Designing a nanobody against a DUF722 domain-containing protein

The surface this nanobody covers is a largely helical face of a DUF722 domain-containing protein from Leuconostoc citreum. Methionines and small nonpolar residues form a strip along it, with charged side chains at the edges and a basic loop nearby. All structures and outcomes here are model predictions, so experiments could show different effects on binding.

Target sequence: MSDRIDKLLTDYYSGVVEMEIAMRKADLKFPVTRDENIGGGKPVNKQSRSLDDILIREDEDTVLNELTAITRRYERLKTLISTFTPEYNQIASLRYNRRRGKHTWVHISLLLHLDEKTCRARLSELKKAISDKNNLF

Starting nanobody: EVQLVESGGGLVQAGGSLRLFCAASGFTPKPNNVAWLRQAPGKRREWVALIQPDGDPNYADSVKDRFTISRDNAKNTVSLQMNSLKPEDTAIYFCARFLEFGNMLWGQGTQVTVSS

In silico complex, binder last:
């Protein structure tokens, strides 16, 4: 079983990707303020503040690149899944929205009113489609 | 209008334990995912644990088997039990509630310091 695809789907359905996107967005919203004693005198350590400003700007560029990459990967996966009938998404969601193995195939079969062989086949087809586009994920 | 307040942080020796709490004040919307995040000095925020409305948790690899997230929907509280603490766990810990996709409400954080 491919651990990479399992991790991709787990992160997608468990909310971890959404959380990482939200964290990167928040990192961009907390820039260094420049509200220091402009009218009240000279700072004791100008060099320290200048270095901090440089480090924060580099970090912001890196965060933006990472947010862009994570968001594009998420949207590509979402689009790929949407090319299948809704039962594919339902099966994968029940299999991966929690810790691996939380919903047994018997349980998924009963919840969706599909036999186990069909459930396994649908997930296998989805995973193969992901694998065939591995360079996009 | 809704505010999240973290508590339970402090100074603890390595190997010790702390329990963090997150309470929501004001309007109580429908249950949603709640997460604990942390930010160490000089580092970006990272996620620590996530709990779904039905109580099903997920953990970052770095804290798996040491931390336990739980929730009480009746009291609108979430907690994080932290065991076997290490100096690298030193950070400001934030409770965050999911809103709409890609957006979260979070509090001001609580400091956890683990000394060697």
């Amino acid at each position: 079983m491919s651990d990479r695809i399992d991790k991709l789907l787990t992160d997608y359905y468990s909310g971890v990707v959404e959380m990482e996107i939200a964290m990167r967005k928040a990192d961009l919203k907390f820039p260094v303020t420049r509200d220091e004693n402009i009218g009240g005198g000279k700072p004791v350590n100008k060099q320290s503040r200048s270095l901090d400003d440089i480090l924060i700007r580099e970090d912001e560029d890196t965060v933006l690149n990472e947010l862009t990459a994570i968001t594009r990967r998420y949207e590509r996966l979402k689009t790929l899944i949407s090319t299948f009938t809704p039962e594919y998404n339902q099966i994968a969601s029940l299999r991966y929205n929690r810790r691996r193995g939380k919903h047994t195939w018997v349980h998924i079969s009963l919840l969706l009113h599909l036999d186990e062989k069909t459930c396994r086949a649908r997930l296998s087809e989805l995973k193969k489609a992901i694998s065939d586009k591995n360079n996009l994920f | 209008e809704v505010q999240l307040v973290e508590s339970g942080g402090g100074l603890v020796q390595a190997g010790g334990s702390l329990r963090l709490f997150c309470a929501a004040s004001g309007f109580t919307p429908k249950p949603n995912n709640v997460a604990w995040l942390r930010q160490a000095p000089g580092k970006r925020r990272e996620w620590v644990a996530l709990i779904q409305p039905d109580g099903d948790p997920n953990y970052a690899d770095s804290v798996k088997d040491r931390f336990t997230i739980s929730r009480d929907n009746a009291k609108n509280t979430v907690s994080l039990q932290m065991n076997s603490l290490k100096p690298e766990d030193t950070a400001i810990y934030f409770c965050a509630r999911f809103l709409e996709f890609g957006n979260m409400l979070w509090g001001q954080g609580t400091q956890v310091t683990v000394s060697s």

Numbering is sequential along each chain rather than by an antibody scheme. At the start, the binder's framework residues L37 and W47 lie against target M19 and M23, while binder R44 and R45 form salt bridges with target E66 and D27, respectively. CDR2 reaches from target G15 to the basic loop, and CDR3 covers the area around target E18. Each variant is made from the best design so far, the template, and compared with it. Its changes carry forward only if it ranks better.

L50→P + D54→E + F101→Y ranks far worse. In the template, L50 in CDR2 rests on target G15 and M19, D54 grazes target R98, and F101 in CDR3 lies against target E18, I21 and Y74. The variant cannot be placed reliably, so its contacts are unknown. Proline may distort the CDR2 strand, but its effect cannot be separated from the others.

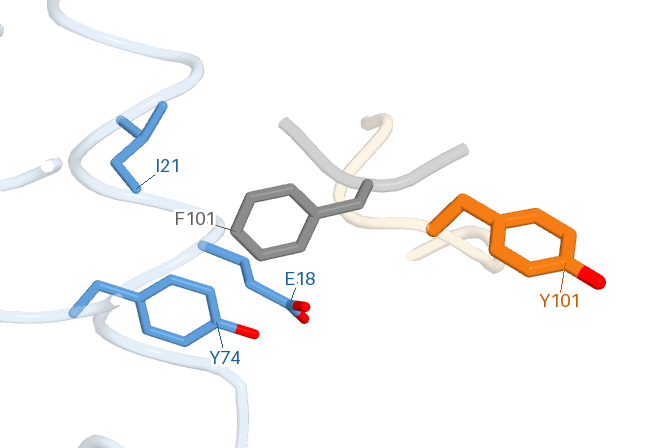
Binder F101→Y beside target E18, I21 and Y74, with the old side chain gray, the new one orange and target residues blue. In every panel, a dashed line is a polar contact in that particular model; the discussion ignores those that don't recur across predictions.

L50→A + G102→T also ranks far worse. Alanine shortens the side chain that reaches target M19, and threonine adds a branched side chain in CDR3 where the glycine backbone hydrogen bonds to target E18. No dependable pose emerges, so lost packing and a strained loop are only possibilities.

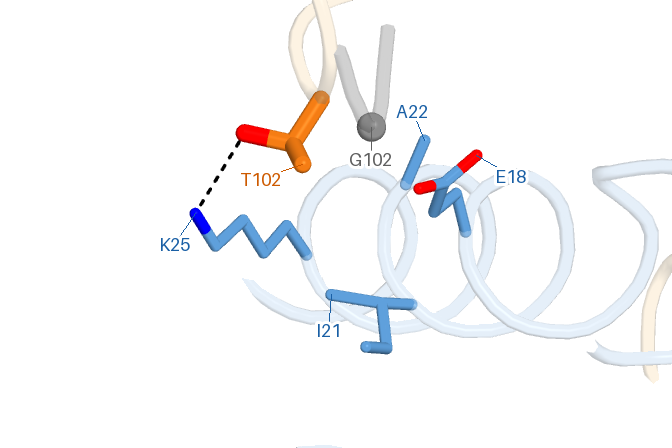
Binder G102→T with target E18, I21, A22 and K25.

With L50→G + D56→G + G102→S, the design ranks far worse. The glycines remove both the leucine over target M19 and the CDR2 carboxylate that pairs with target R98 and K102. They could also make CDR2 floppier, although the resulting pose is too uncertain to interpret.

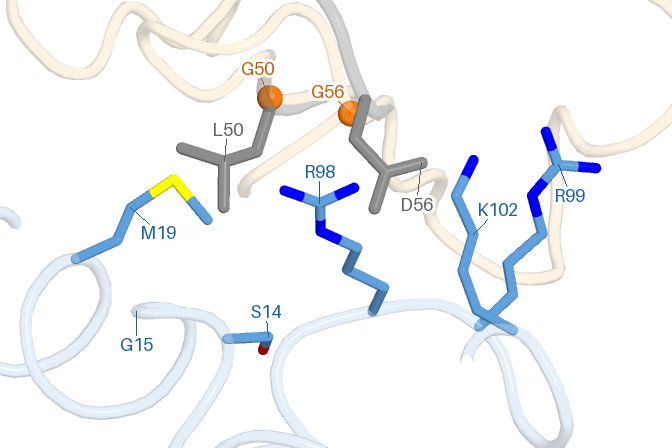
Binder D56→G and L50→G, laid onto the template's pose, near target G15, M19, R98 and K102.

A35→R + F101→L ranks far worse. A35 in CDR1 only brushes target M19, and arginine would bring a long, charged side chain to that nonpolar spot. Leucine meanwhile replaces the ring lying against target I21 and Y74. Either could hurt, and the variant has no trustworthy placement to settle the matter.

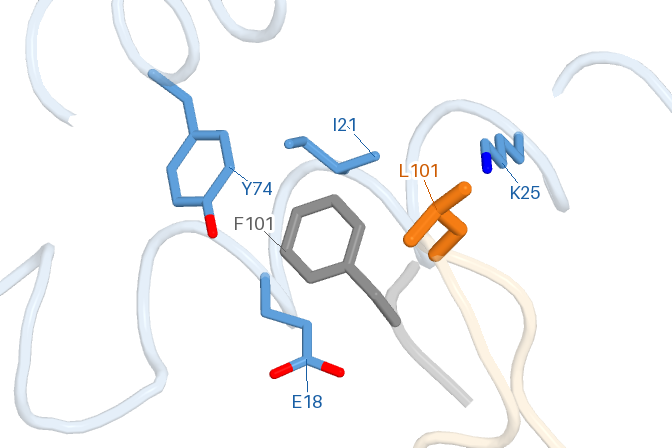
Binder F101→L, laid onto the template's pose, with target E18, I21, K25 and Y74.

The pair P57→T + F98→W ranks worse. Binder position 57 in CDR2 stays at the fringe of the basic loop. In CDR3, tryptophan keeps phenylalanine's packing against target E18 and M19 and adds a hydrogen bond to E18. Elsewhere, binder Q52 gains a hydrogen bond to target N97, but binder R45 loses its salt bridge to target D27. The larger ring may alter how the binder sits, and extra hydrogen bonds do not guarantee a better design.

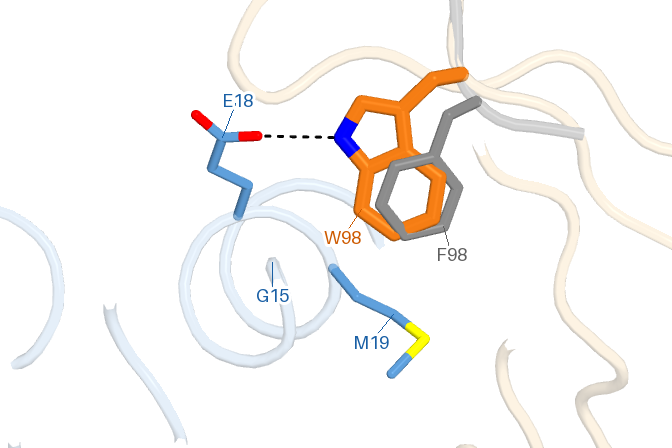
Binder F98→W with target G15, E18 and M19.

L50→I + D56→F + G102→S ranks worse. Isoleucine keeps a nonpolar side chain for target G15 and M19 but changes its shape, phenylalanine cannot form the salt bridges to target R98 and K102, and serine restricts the backbone that bonds to target E18. Where this variant sits is unclear, so the cause remains open.

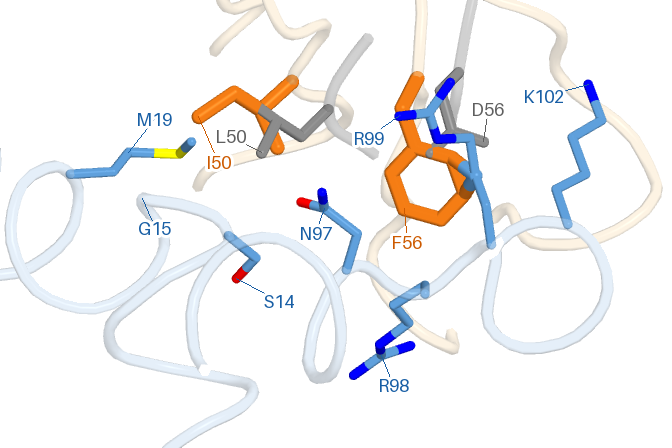
Binder D56→F and L50→I with target G15, M19, N97, R98 and K102.

For L50→R + E100→I, the ranking is far worse. Binder E100 in CDR3 has only a glancing contact with target E18, whereas L50 sits on the nonpolar strip. Burying a charge beside target M19 is the likelier problem, though there is no reliable pose to confirm it.

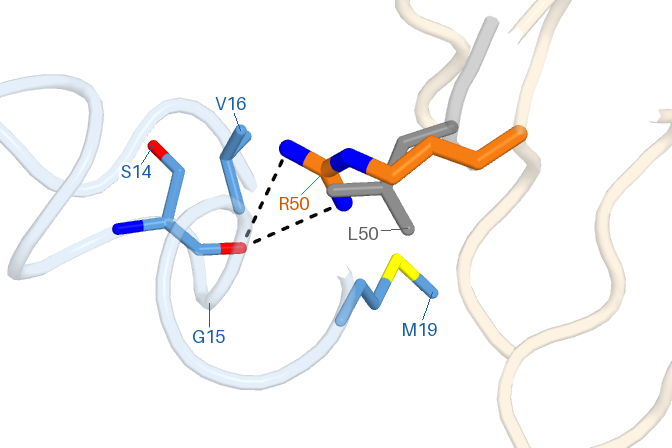
Binder L50→R with target S14, G15, V16 and M19.

A35→V + N103→L ranks far worse. In the template, A35 just reaches target M19 and N103 in CDR3 just reaches target K25. These light contacts do not explain so large a drop, and the variant's own interface cannot be modelled with confidence.

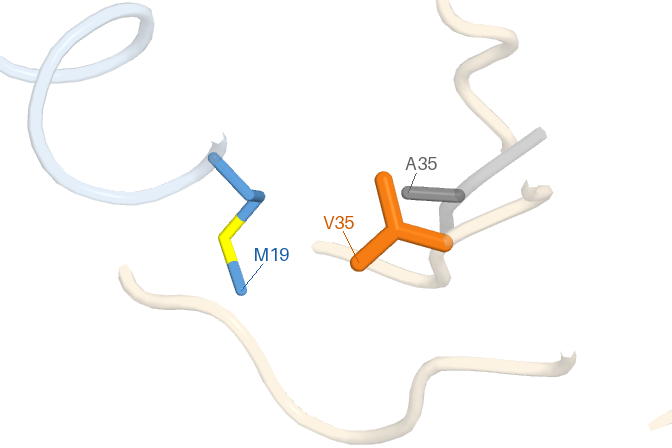
Binder A35→V beside target M19.

Combining L50→R + D56→Y + F101→Q gives a far worse ranking. The changes put a charge where leucine meets target M19, remove the acid facing target R98 and K102, and replace the ring on target I21 and Y74 with a polar amide. Each plausibly spoils a chemical match, but no clear binding arrangement is predicted.

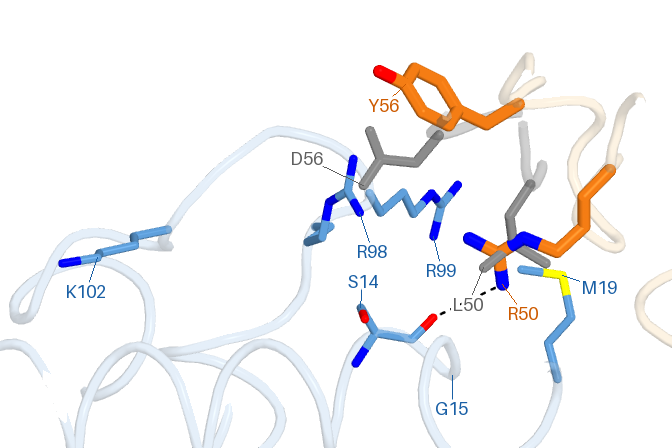
Binder L50→R and D56→Y with target G15, M19, R98 and K102.

F98→I + E100→D ranks better and becomes the template. Isoleucine keeps the contact with target M19 and gives up the one with target E18, while the shorter aspartate no longer makes steady contact with the target. Binder L50 now also reaches target V16, and binder Q52 meets target S14 and gains a hydrogen bond to target N97. Trimming bulk and drawing an acid away from target E18 may help CDR2 settle, though neither change is tested alone.

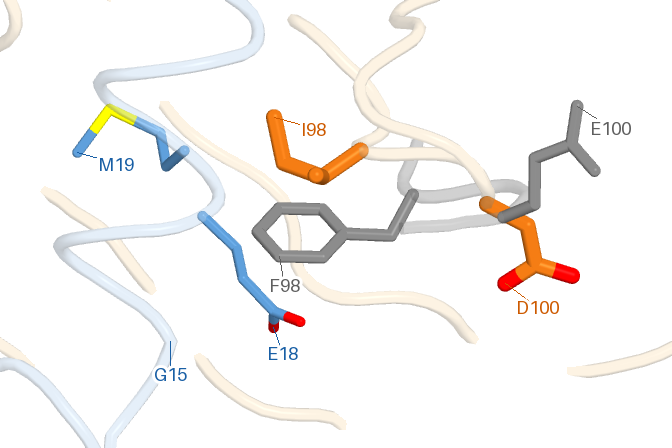
Binder F98→I and E100→D with target G15, E18 and M19.

D54→S + G102→M + N103→D ranks better, and all three changes carry forward. In the outgoing template, G102 only skims target A22 and K25. Methionine there nestles against target E18, I21, A22 and Y74, with its backbone hydrogen bonded to target K25. Binder S54 has no steady contact and D103 remains peripheral. The binder shifts, bringing its W106 onto target F30 and breaking the bridge from its R45 to target D27. The flexible, nonpolar methionine looks like the main gain, but that is an inference. The earlier threonine and serine variants evidently do not mean that this position requires glycine.

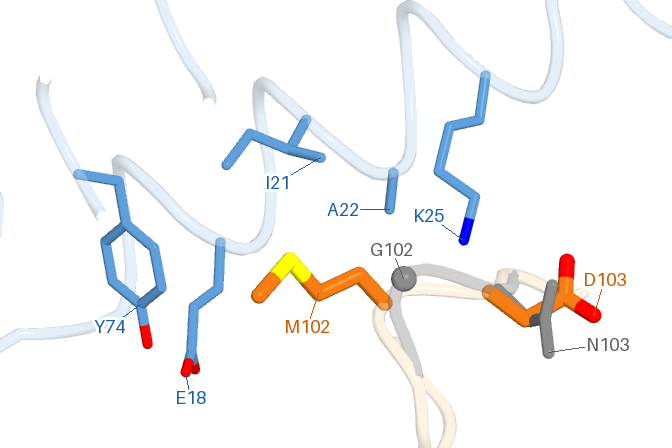
Binder G102→M and N103→D with target E18, I21, A22, K25 and Y74.

P57→W + M104→Y ranks far worse than this new template. Tryptophan, like proline, merely brushes the basic loop. Tyrosine in CDR3 keeps methionine's contacts with target A22 and M23 and adds target A26, but binder R45, W47 and L50 lose their packing against target M23, E20 and V16, respectively. A rigid ring here may wedge neighbouring parts of the interface apart.

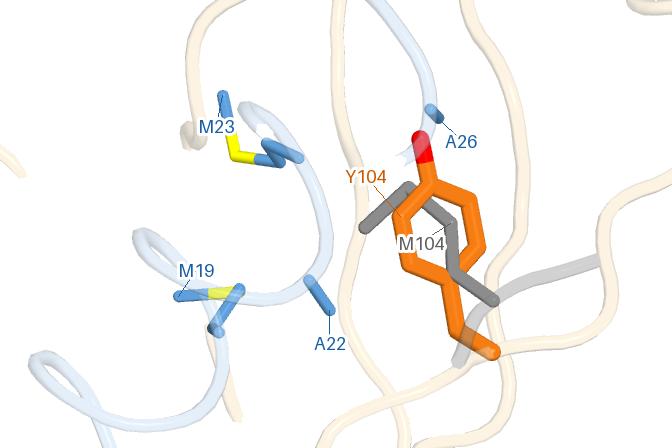
Binder M104→Y with target M19, A22, M23 and A26.

N33→D + G55→P + N58→P + D103→Q ranks far worse. Of these residues, only N58 in CDR2 is well engaged in the template, against target V16 and R99, and proline keeps just the V16 contact. The binder moves, gaining some contacts with target R99, while its L50 leaves target V16 and its W106 leaves target F30. The prolines may reshape CDR2 at the expense of nonpolar packing.

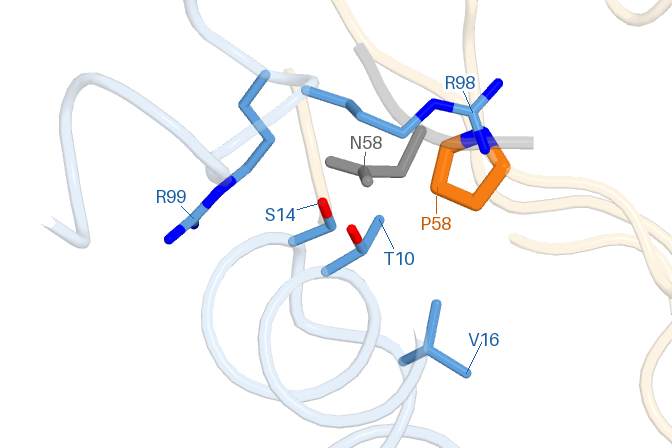
Binder N58→P with target S14, V16, R98 and R99.

With N33→D + S54→A + N58→G, the ranking is again far worse. N33 in CDR1 lightly touches target S14 and G15, whereas aspartate sits near the like charge of target E18. Glycine loses the contacts with target V16 and R99, binder position 54 stays unengaged, and framework packing on target M23 thins out. Repulsion and lost packing could both contribute.

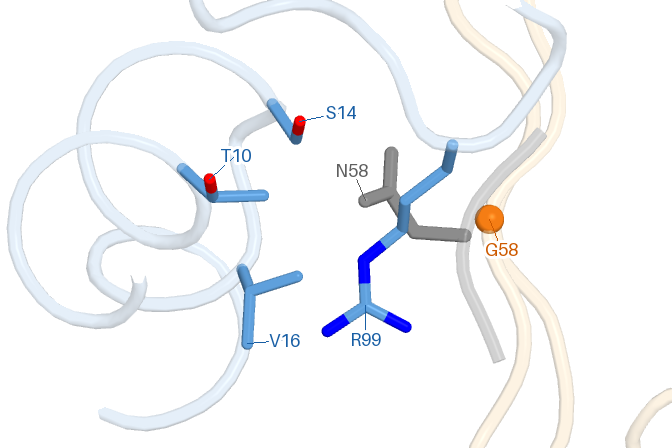
Binder N58→G with target T10, S14, V16 and R99.

S54→L + P57→F + D103→T ranks about the same, so the template stays. Phenylalanine lies against target R98 and R99, where proline hardly reaches the loop, and the other changed residues make only slight contact. Binder Q52 and D56 also gain hydrogen bonds. These additions bring no net benefit, perhaps because contacts at a solvent-exposed edge are worth little.

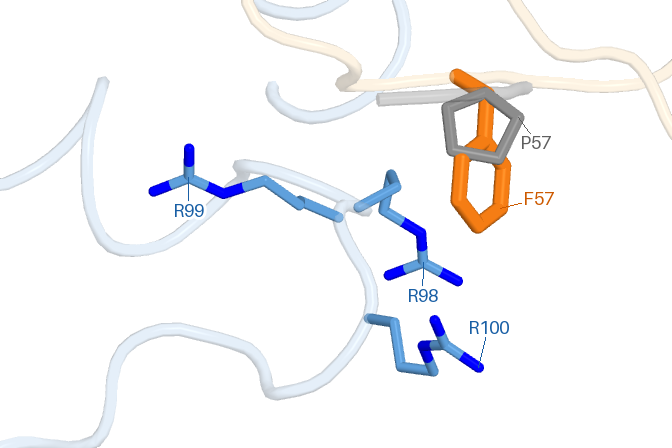
Binder P57→F with target R98, R99 and R100.

P57→Q + N58→T + F101→N + M104→L ranks better and takes over as the template. Leucine retains the contacts with target A22 and M23 and extends to target A26 without an aromatic ring's bulk. Threonine keeps the contact with target V16, and glutamine stays at the edge near target R99. By now F101 engages target K25 through its backbone, which asparagine does too, and that may be why the ring is dispensable here. Binder R45 regains its bridge to target D27, and binder Q52 hydrogen bonds to the backbone of target Y13 and S14. The credit belongs to the whole set.

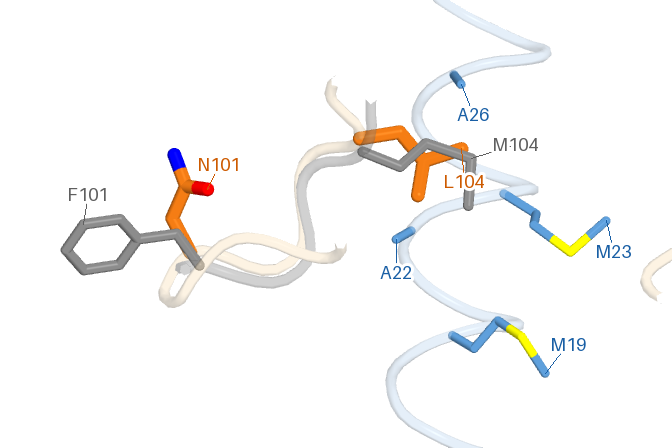
Binder M104→L and F101→N with target M19, A22, M23 and A26.

A35→M + G55→S + D56→N + L104→N ranks far worse. Asparagine at 104 scarcely reaches target A22, giving up leucine's hold on target A22, M23 and A26. Asparagine at 56 loses the hydrogen bond to target N97, and serine makes no steady contact. Methionine adds target A22 to alanine's contact with target M19, yet binder W47 and L50 both leave target V16. A polar residue on the nonpolar strip is a likely cost, possibly along with crowding at binder position 35.

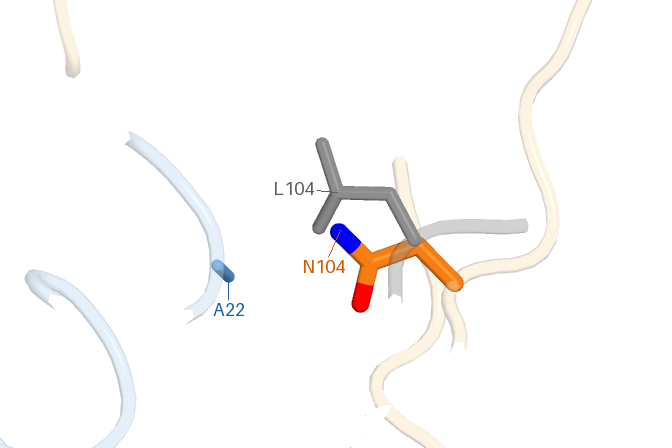
Binder L104→N beside target A22, with the old binder laid onto the new pose.

L50→Y + L104→F ranks far worse. Tyrosine keeps leucine's contacts and adds hydrogen bonds to the backbone of target S14, G15 and V16, while phenylalanine trades target A26 for M19. However, binder Q52 loses its bonds to target Y13 and N97, and binder T58 comes off target V16. The rings appear to make their own contacts by displacing those of other residues.

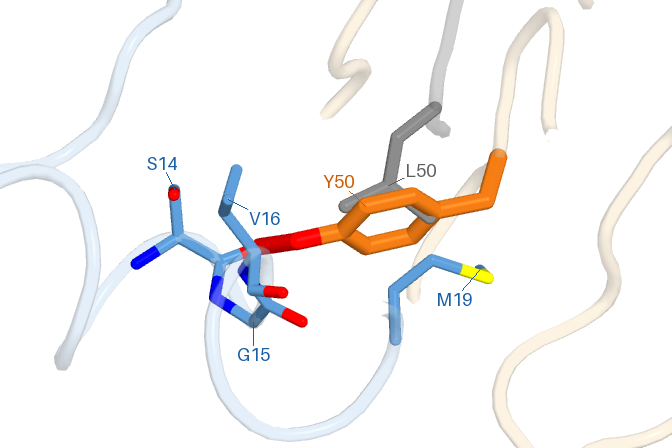
Binder L50→Y with target S14, G15, V16 and M19.

The best design overall carries D54→S + P57→Q + N58→T + F98→I + E100→D + F101→N + G102→M + N103→D + M104→L. It ranks far better than the starting nanobody, and its interface is predicted with moderate confidence.

Final nanobody: EVQLVESGGGLVQAGGSLRLFCAASGFTPKPNNVAWLRQAPGKRREWVALIQPSGDQTYADSVKDRFTISRDNAKNTVSLQMNSLKPEDTAIYFCARILDNMDLLWGQGTQVTVSS

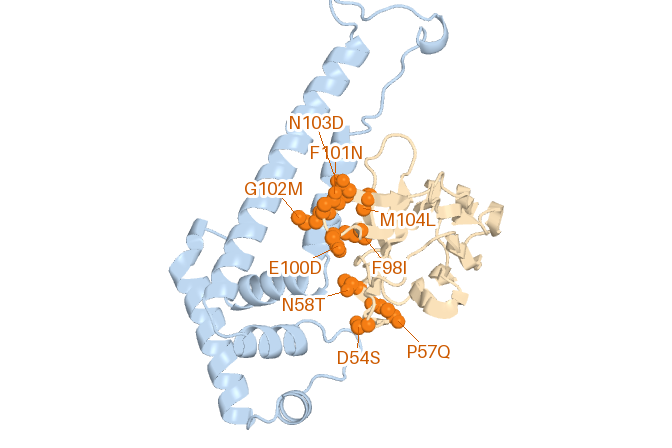
The whole final complex, with the target pale blue, the binder pale orange and side chains that differ from the start as orange spheres.

The predictions favor a binder that covers the target's V16, M19, A22, M23 and A26 with medium-sized aliphatic side chains at binder positions 50, 98 and 104, supported by framework L37, W47 and W106 and a small A35. They also favor a flexible nonpolar residue such as methionine at binder position 102, reaching target I21 and Y74. Around that core, the preferred design uses Q52 and D56 for hydrogen bonds to the target's Y13 and S14 backbone and to its N97, and T58 to cover target V16. Binder R44, R45 and D103 pair with target E66, D27 and K25, respectively.

The predictions disfavor replacing binder L50 or D56, enlarging A35, placing an aromatic ring or asparagine at 104, and introducing tryptophan at 98, an acid at 33, or proline or glycine at 58. These changes all come in combinations, so each warning is provisional. Overall, the favored side chains fit the nonpolar strip while leaving their neighbours room to keep their own contacts.